The starting design is a 120-residue nanobody (VHH) modelled against a PqqD family protein from an unclassified Candidatus Omnitrophota bacterium. All structures and effects on binding described here come from computation, and none has been measured.

Target sequence: MVTSGFWNRVYRKNSNFIAREIAGEIIIVPIKREAQELSAIYNLSNEVAVRIWKLINGKRTLSEIKEKILQEFDVKEQQLKKDLREFIADLEKVGAVKKK

Starting design: DVQLVESGGGLVQAGGSLGLSCAASGTISKINVMGWYRQAPGKQREMVATSSSGGTINYADSAKGRFTISRDNAKNTVYLQMNSLKPEDTAVYYCNYEAHKVFDAILSYWGQGTQVTVSS

The two are predicted to dock like this:
Amino acid sequence: MVTSGFWNRVYRKNSNFIAREIAGEIIIVPIKREAQELSAIYNLSNEVAVRIWKLINGKRTLSEIKEKILQEFDVKEQQLKKDLREFIADLEKVGAVKKK
Amino acid sequence: DVQLVESGGGLVQAGGSLGLSCAASGTISKINVMGWYRQAPGKQREMVATSSSGGTINYADSAKGRFTISRDNAKNTVYLQMNSLKPEDTAVYYCNYEAHKVFDAILSYWGQGTQVTVSS
């Protein structure tokens, strides 16, 4: 775990996206620009996903985020590792987060 | 970058038919739900029809019996065949794709819309 290159990565939120929290859910939308169109809207309704999003701050490593989630939620570490890897990859693919 | 592009809109007389299609301009991973929505002037956007990858199809009451949704998963394309059109069907029609992700997150894509105008 500690030796993984992935788990030492730091991600930041992309300033071309804006997030709004409504009734405990987070909606992540692109900021429209004059000449560019971003069509994707990301909806986070699961409390673990919402917390992971809030923990992404350009300073925490993914390992630190994982450890905070393990402290706050009753989840299995091996399942969280798989899910967090997939979650970050999905956000990066749409551009909502960027590796620092 | 992914864009959804609707086509097939236009002007048609009441009782006529139109076929809409929507295609993605980029590569999208598996799409769980494809759908059509519409928005008439002064009204909220409303669902017209949805098609899930599991085979479930839903229609708004106003569309049942007149509209048929279909999808081509190989082309990531969704279609809406509209028959027996009424002036009340006049609206901008939007396609919508949903990808369901880990932690039950939903990634939605929306098109820019195509105008359908049904004259009496």
């Amino acid at each position: 775990m500690v030796t993984s290159g992935f788990w030492n990565r730091v991600y930041r939120k992309n300033s071309n996206f804006i997030a709004r929290e409504i009734a405990g859910e987070i909606i992540i939308v692109p900021i429209k620009r004059e000449a560019q169109e971003l069509s994707a809207i990301y909806n986070l309704s699961n409390e673990v996903a919402v917390r992971i999003w809030k923990l992404i701050n350009g300073k925490r490593t993914l390992s630190e985020i994982k450890e905070k989630i393990l402290q706050e939620f009753d989840v299995k570490e091996q399942q969280l590792k798989k899910d967090l890897r997939e979650f970050i990859a999905d956000l990066e693919k749409v551009g909502a987060v960027k590796k620092k | 970058d992914v864009q959804l592009v609707e086509s097939g809109g236009g002007l048609v007389q009441a009782g006529g038919s139109l076929g809409l299609s929507c295609a993605a301009s980029g590569t999208i991973s598996k799409i769980n739900v494809m759908g059509w929505y519409r928005q008439a002037p002064g009204k909220q956007r409303e669902m017209v029809a949805t098609s899930s990858s599991g085979g479930t199809i839903n229609y708004a009451d106003s569309a049942k019996g007149r509209f048929t949704i279909s999808r081509d998963n190989a082309k990531n394309t969704v279609y809406l065949q509209m028959n027996s059109l009424k002036p009340e069907d006049t609206a901008v029609y939007y396609c919508n794709y949903e990808a369901h992700k880990v932690f039950d997150a939903i990634l939605s894509y929306w098109g820019q819309g195509t105008q359908v105008t049904v004259s009496s």

Residues are numbered sequentially along each chain, with no antibody numbering scheme.

The binder meets the target mainly through CDR3. Its K101 forms a salt bridge with target D90, V102 rests on a target helix, and F103 sits in a largely hydrophobic pocket. The chain then runs alongside a target strand, where binder I106, S108 and framework residue W110 make backbone hydrogen bonds to target N43, I41 and S39, respectively. Binder A105, L107 and Y109 add side-chain contacts along the way. This is the first working design, and each trial is compared with the working design of the moment.

## Trial 1: S29Q and V102D

With S29Q in CDR1 and V102D in CDR3, predicted binding is much weaker. The variant has no reliable modelled placement. Binder S29 has no steady target contact, whereas V102 lies against target D83, E86 and F87. An aspartate there would bring negative charge beside acidic side chains, a likely cause, though the two edits are not tested separately.

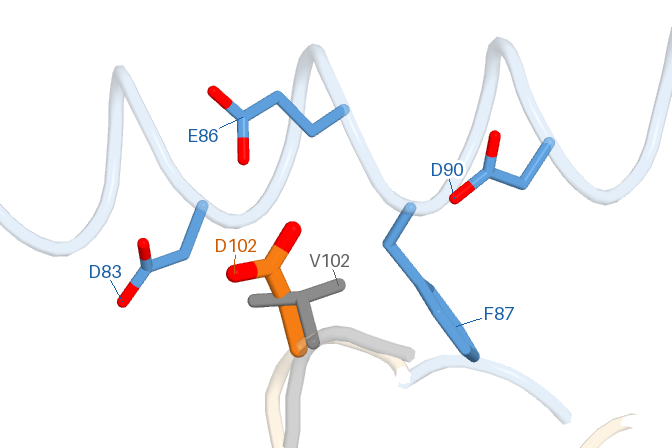
V102D near target D83, E86, F87 and D90, with the old side chain in gray, the new one in orange and target residues in blue. In every panel, a dashed line is a polar contact in that particular model; the discussion ignores those that don't recur across predictions.

## Trial 2: L107F

L107F gives a predicted gain. The binder's leucine touches target Y42 and V94, and phenylalanine keeps these while also reaching D90. The larger ring probably fills the space between the target's strand and helix more fully. Elsewhere, binder K30 gains a salt bridge with target E86, and binder Y109 meets target Y42 as A105 leaves it. The edit enters the working design.

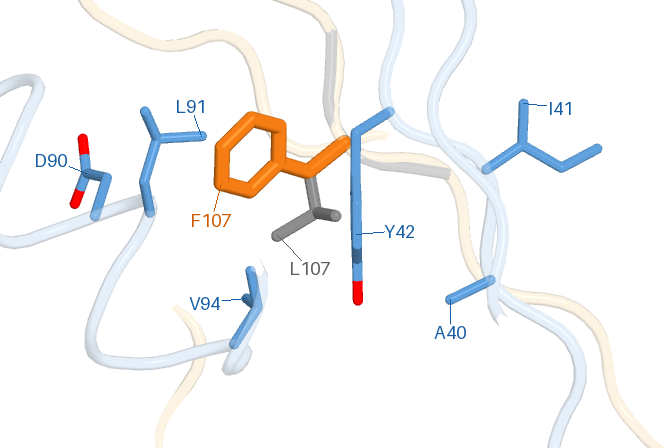
L107F among target Y42, D90, L91 and V94.

## Trial 3: T27S and F107W

Together, T27S and F107W make predicted binding stronger. Binder position 27, in CDR1, only grazes target K93 with either side chain. Tryptophan at 107 keeps target Y42 and D90 but trades V94 for L44 and L91, while the bridge from binder K30 to target E86 disappears. A broad indole against these leucines is a plausible source of the gain, although this trial cannot divide the credit. Both edits are carried forward.

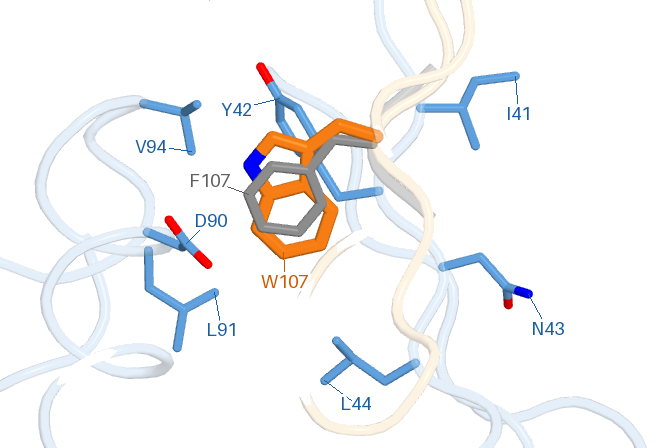
F107W with target Y42, L44, D90, L91 and V94.

## Trial 4: W107N

W107N is predicted to be very harmful. The model no longer settles on a bound arrangement. A small, polar asparagine presumably cannot replace the indole's contact with target Y42, L44, D90 and L91. Tryptophan stays.

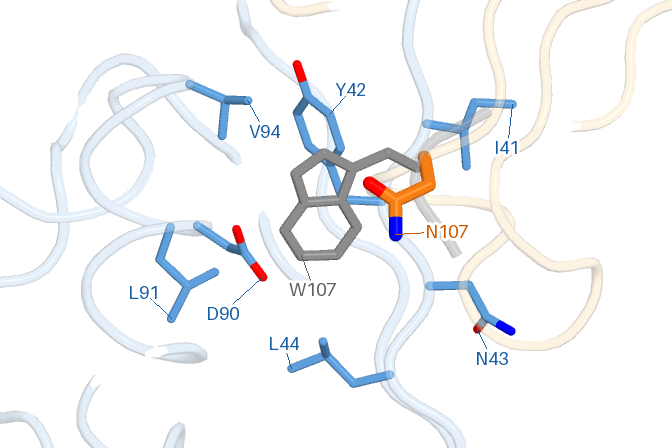
W107N laid onto the earlier design's pose, near target Y42, L44, D90 and L91.

## Trial 5: S108W

The result of S108W is a predicted loss. The backbone hydrogen bond to target I41 survives, and the new ring leans on I41 and N43. Binder S27 also gains a hydrogen bond to target K93, binder K30 bridges to target E86, and binder W110 settles against target S39. These added contacts do not explain the loss, and serine is kept.

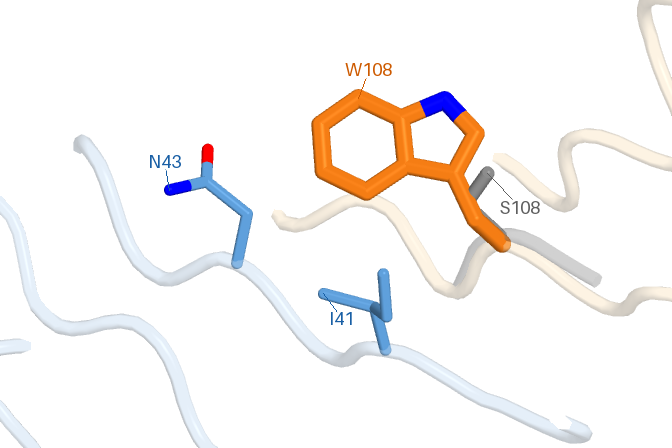
S108W beside target I41 and N43.

## Trial 6: F103L

F103L is predicted to be harmless, with no clear gain either. The binder's phenylalanine sits among target N46, V48, A49, I52, D83 and F87, and leucine reaches all but I52. The salt bridge from binder K101 to target D90 also drops out. The pocket seems to accept a sizeable hydrophobic side chain without needing a ring. The working design retains F103.

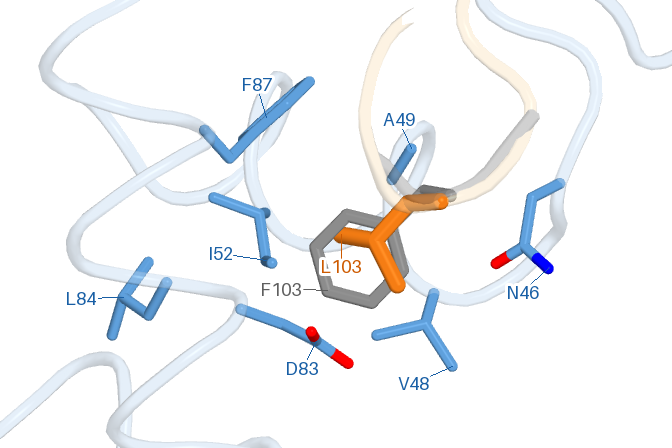
F103L among target N46, V48, A49, I52, D83 and F87.

## Trial 7: S27I and A105G

Predicted binding is weaker with S27I and A105G. Binder position 27 still just brushes target K93. Binder A105 lightly touches target N43 and L44, and glycine keeps only N43. Binder W107 shifts from target L44 to V94, and the bridge from binder K30 to target E86 returns. Glycine may loosen the loop next to the tryptophan, but neither edit can be blamed alone. Both are dropped.

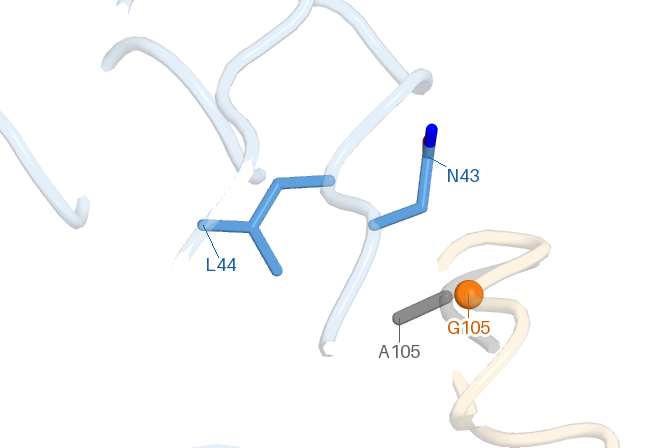
A105G next to target N43 and L44.

## Trial 8: S29T

S29T leaves predicted binding about the same. Neither side chain has steady contact with the target, which fits a neutral result. The bridge from binder K101 to target D90 is again absent at no evident cost. The edit is not adopted.

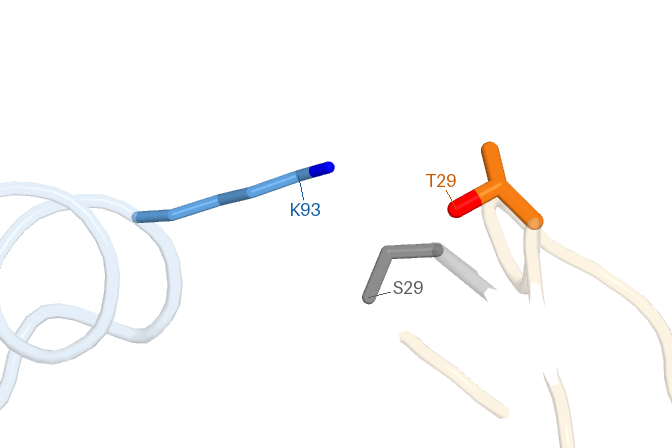
S29T, shown with target K93.

## Trial 9: A105L

A large predicted loss follows A105L. Where the binder's alanine only skims target N43 and L44, leucine presses against L44 and F87. Binder W107 loses target L44 and picks up V94. The leucine may be competing for space that the tryptophan uses to better effect, so that a local gain in contact costs more next door. Alanine remains.

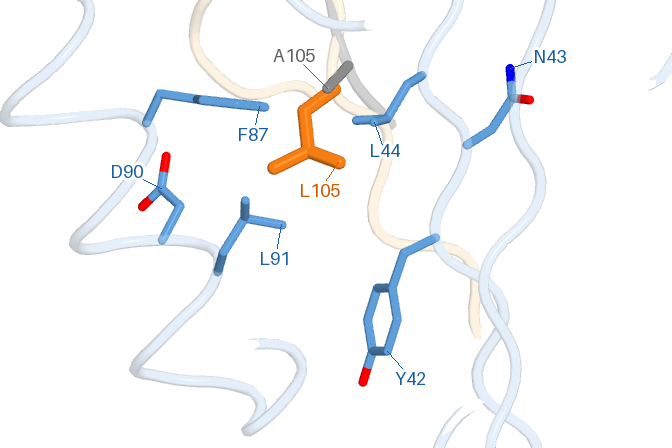
A105L near target N43, L44 and F87.

## Trial 10: S108L

S108L is predicted to be harmful. Leucine preserves the backbone bond to target I41 and adds side-chain contact with it, and binder K30 bridges to target E86. Again the contacts offer no explanation, but both bulky hydrophobic replacements fare worse than serine, which stays. The K30 bridge accompanies both gains and losses, so it is a poor guide.

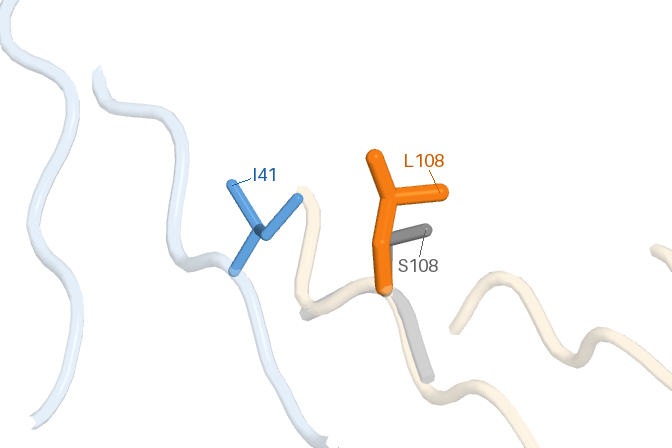
S108L beside target I41.

## Trial 11: V33T and W107L

Combining V33T with W107L makes predicted binding far weaker. Binder position 33, in CDR1, has no steady target contact before or after. Leucine at 107 touches target Y42 and V94 but gives up L44, D90 and L91, and binder Y109 loses target Y42. The contacts point toward position 107, though the pair alone cannot establish that. Neither edit is kept.

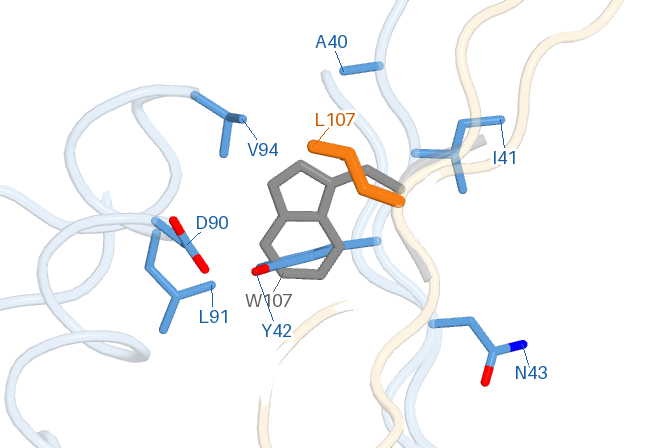
W107L with target Y42, D90, L91 and V94.

## Trial 12: F103V

F103V brings a large predicted loss. No dependable complex emerges. Valine is hydrophobic, like the tolerated leucine, but it is shorter and branches next to the backbone. It probably cannot reach far enough into the pocket lined by target V48, A49 and F87. Phenylalanine stays.

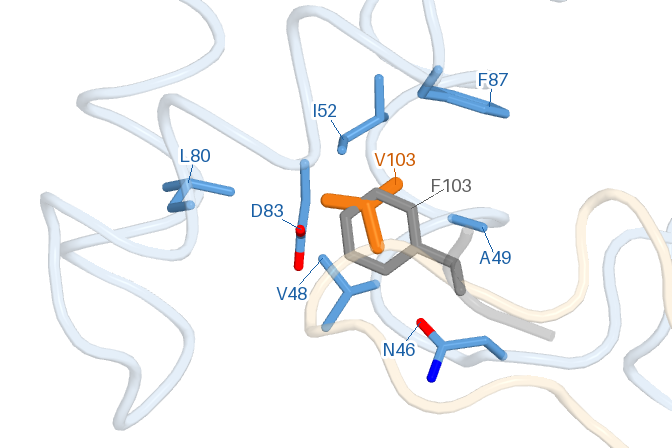
F103V at the pocket formed by target V48, A49, I52 and F87.

## Trial 13: Y109Q

Predicted binding is much weaker after Y109Q. The binder's tyrosine lies against target A40 and Y42, whereas glutamine makes only glancing contact with S39 and A40. Binder W107 also loses target L44, D90 and L91 and moves onto A40. This suggests that the tyrosine both covers the strand and helps keep the tryptophan seated. The edit is discarded.

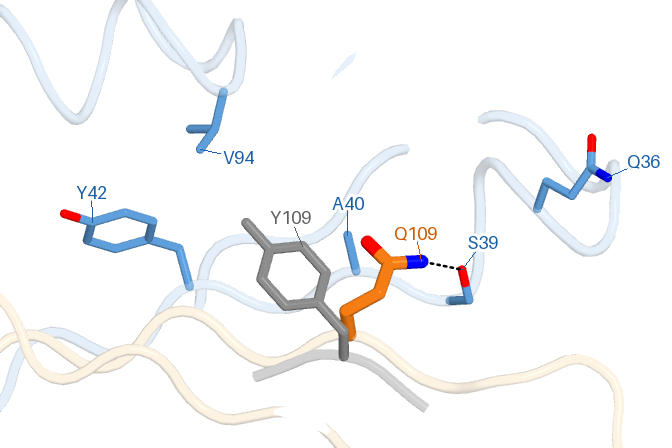
Y109Q near target S39, A40 and Y42.

## Trial 14: W107L

On its own, W107L is predicted to be very harmful. Leucine again reaches only target Y42 and V94, giving up L44, D90 and L91. Binder Y109 loses target Y42, and binder W110 loses its backbone bond to target S39. This edit is thus enough for a large predicted loss without V33T, and it supports tryptophan's part in the gain of trial 3. W107 is retained.

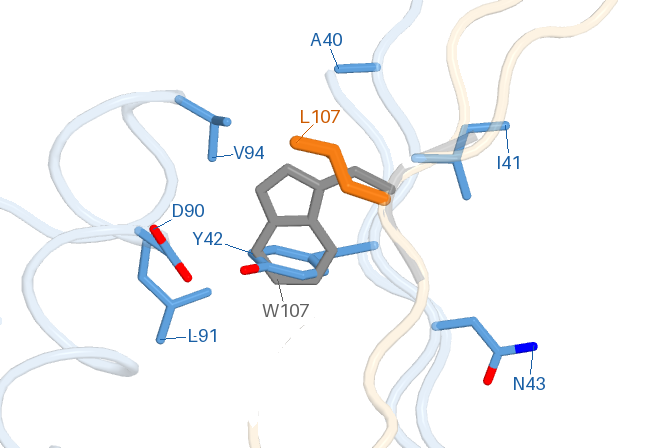
W107L among target Y42, D90, L91 and V94.

## Trial 15: S108W and Y109D

S108W paired with Y109D produces a large predicted loss. The binder cannot be placed with any certainty. S108W is already unfavorable alone, and aspartate would replace the ring covering target A40 and Y42 with a short, charged group. Both may contribute, and neither is carried forward.

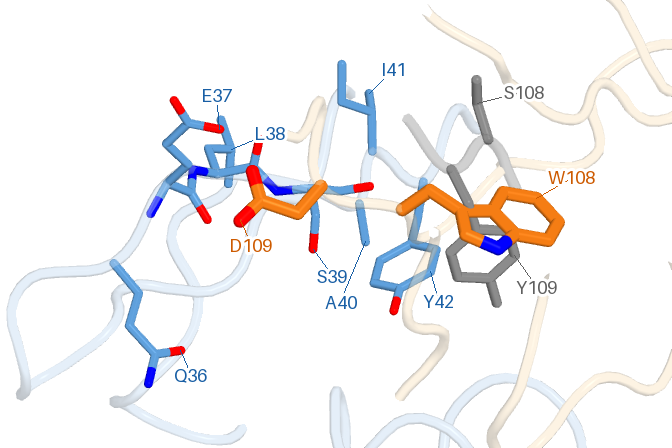
Y109D and S108W laid onto the earlier design's pose, along target S39, A40, I41 and Y42.

## Trial 16: F103T and Y109N

With F103T and Y109N, predicted binding is far weaker. The model finds no convincing way to dock the variant. Smaller polar side chains replace both the ring in the pocket by target F87 and the ring over target A40 and Y42. Earlier single edits suggest that either could be costly. The working design is unchanged.

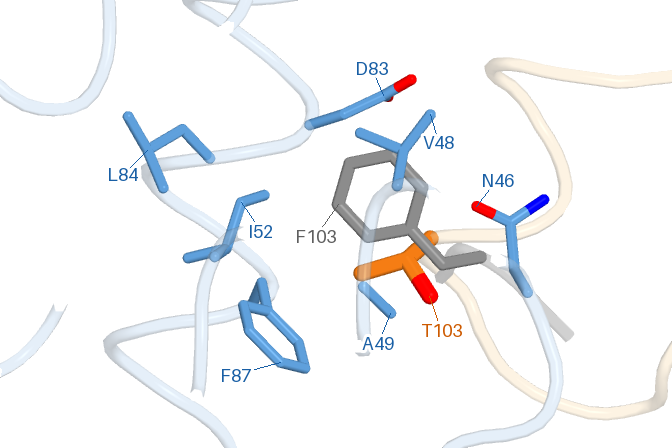
F103T near target V48, A49, I52 and F87.

## Trial 17: I106H

I106H is predicted to be very harmful. Its position on the target becomes uncertain. Binder I106 bonds to target N43 through the backbone, which histidine could also do, so the contacts do not explain the result. Isoleucine's preference for an extended strand conformation may matter. It stays in place.

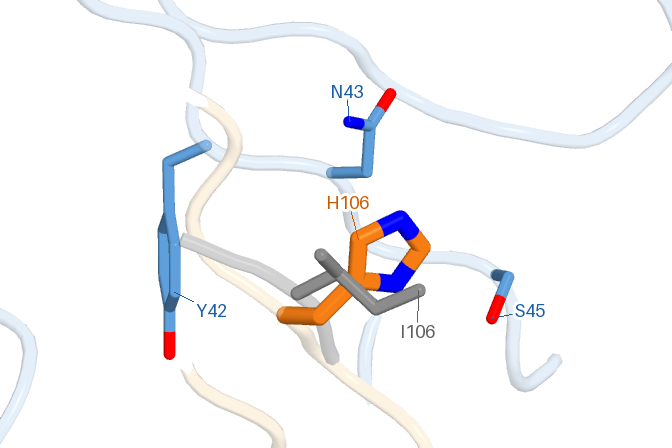
I106H near target Y42, N43 and S45.

## The resulting design

The best design overall is the one from trial 3, which differs from the start by T27S and L107W. Its modelled interface is confident, and its predicted binding is stronger than that of the starting design.

Final sequence: DVQLVESGGGLVQAGGSLGLSCAASGSISKINVMGWYRQAPGKQREMVATSSSGGTINYADSAKGRFTISRDNAKNTVYLQMNSLKPEDTAVYYCNYEAHKVFDAIWSYWGQGTQVTVSS

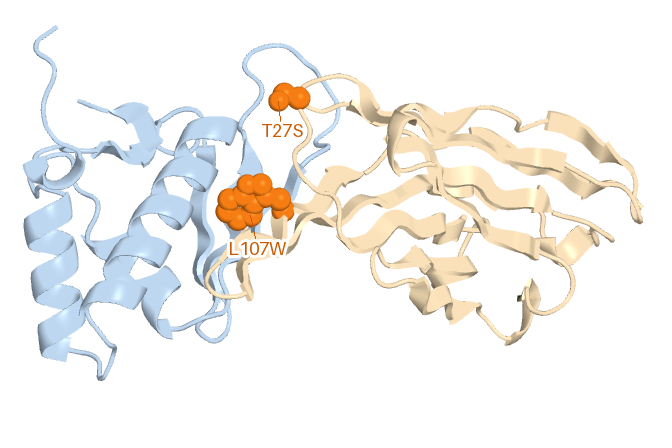
The whole final complex, with the target in pale blue, the binder in pale orange and the side chains that differ from the start as orange spheres.

## What this target wants from a binder

The predictions favor a CDR3 that pairs backbone to backbone with target S39, I41 and N43 and is anchored by large hydrophobic side chains. Binder position 107 does best with tryptophan, set against target Y42, L44, D90 and L91, while leucine and asparagine fall far short. Position 103 takes phenylalanine or leucine in the pocket by target V48, A49 and F87, but not valine. Position 109 favors tyrosine over target A40 and Y42, and no variant with a smaller polar residue there holds up.

Around these anchors, the predictions favor keeping binder A105, I106 and S108. Bulk at 105 or 108 is best avoided even when it adds contact, as is histidine at 106. Negative charge at binder 102, beside target D83 and E86, also looks unfavorable, although that evidence comes from a paired edit. The salt bridges from binder K30 and K101 do not track predicted binding, so well-seated hydrophobic anchors take priority over them.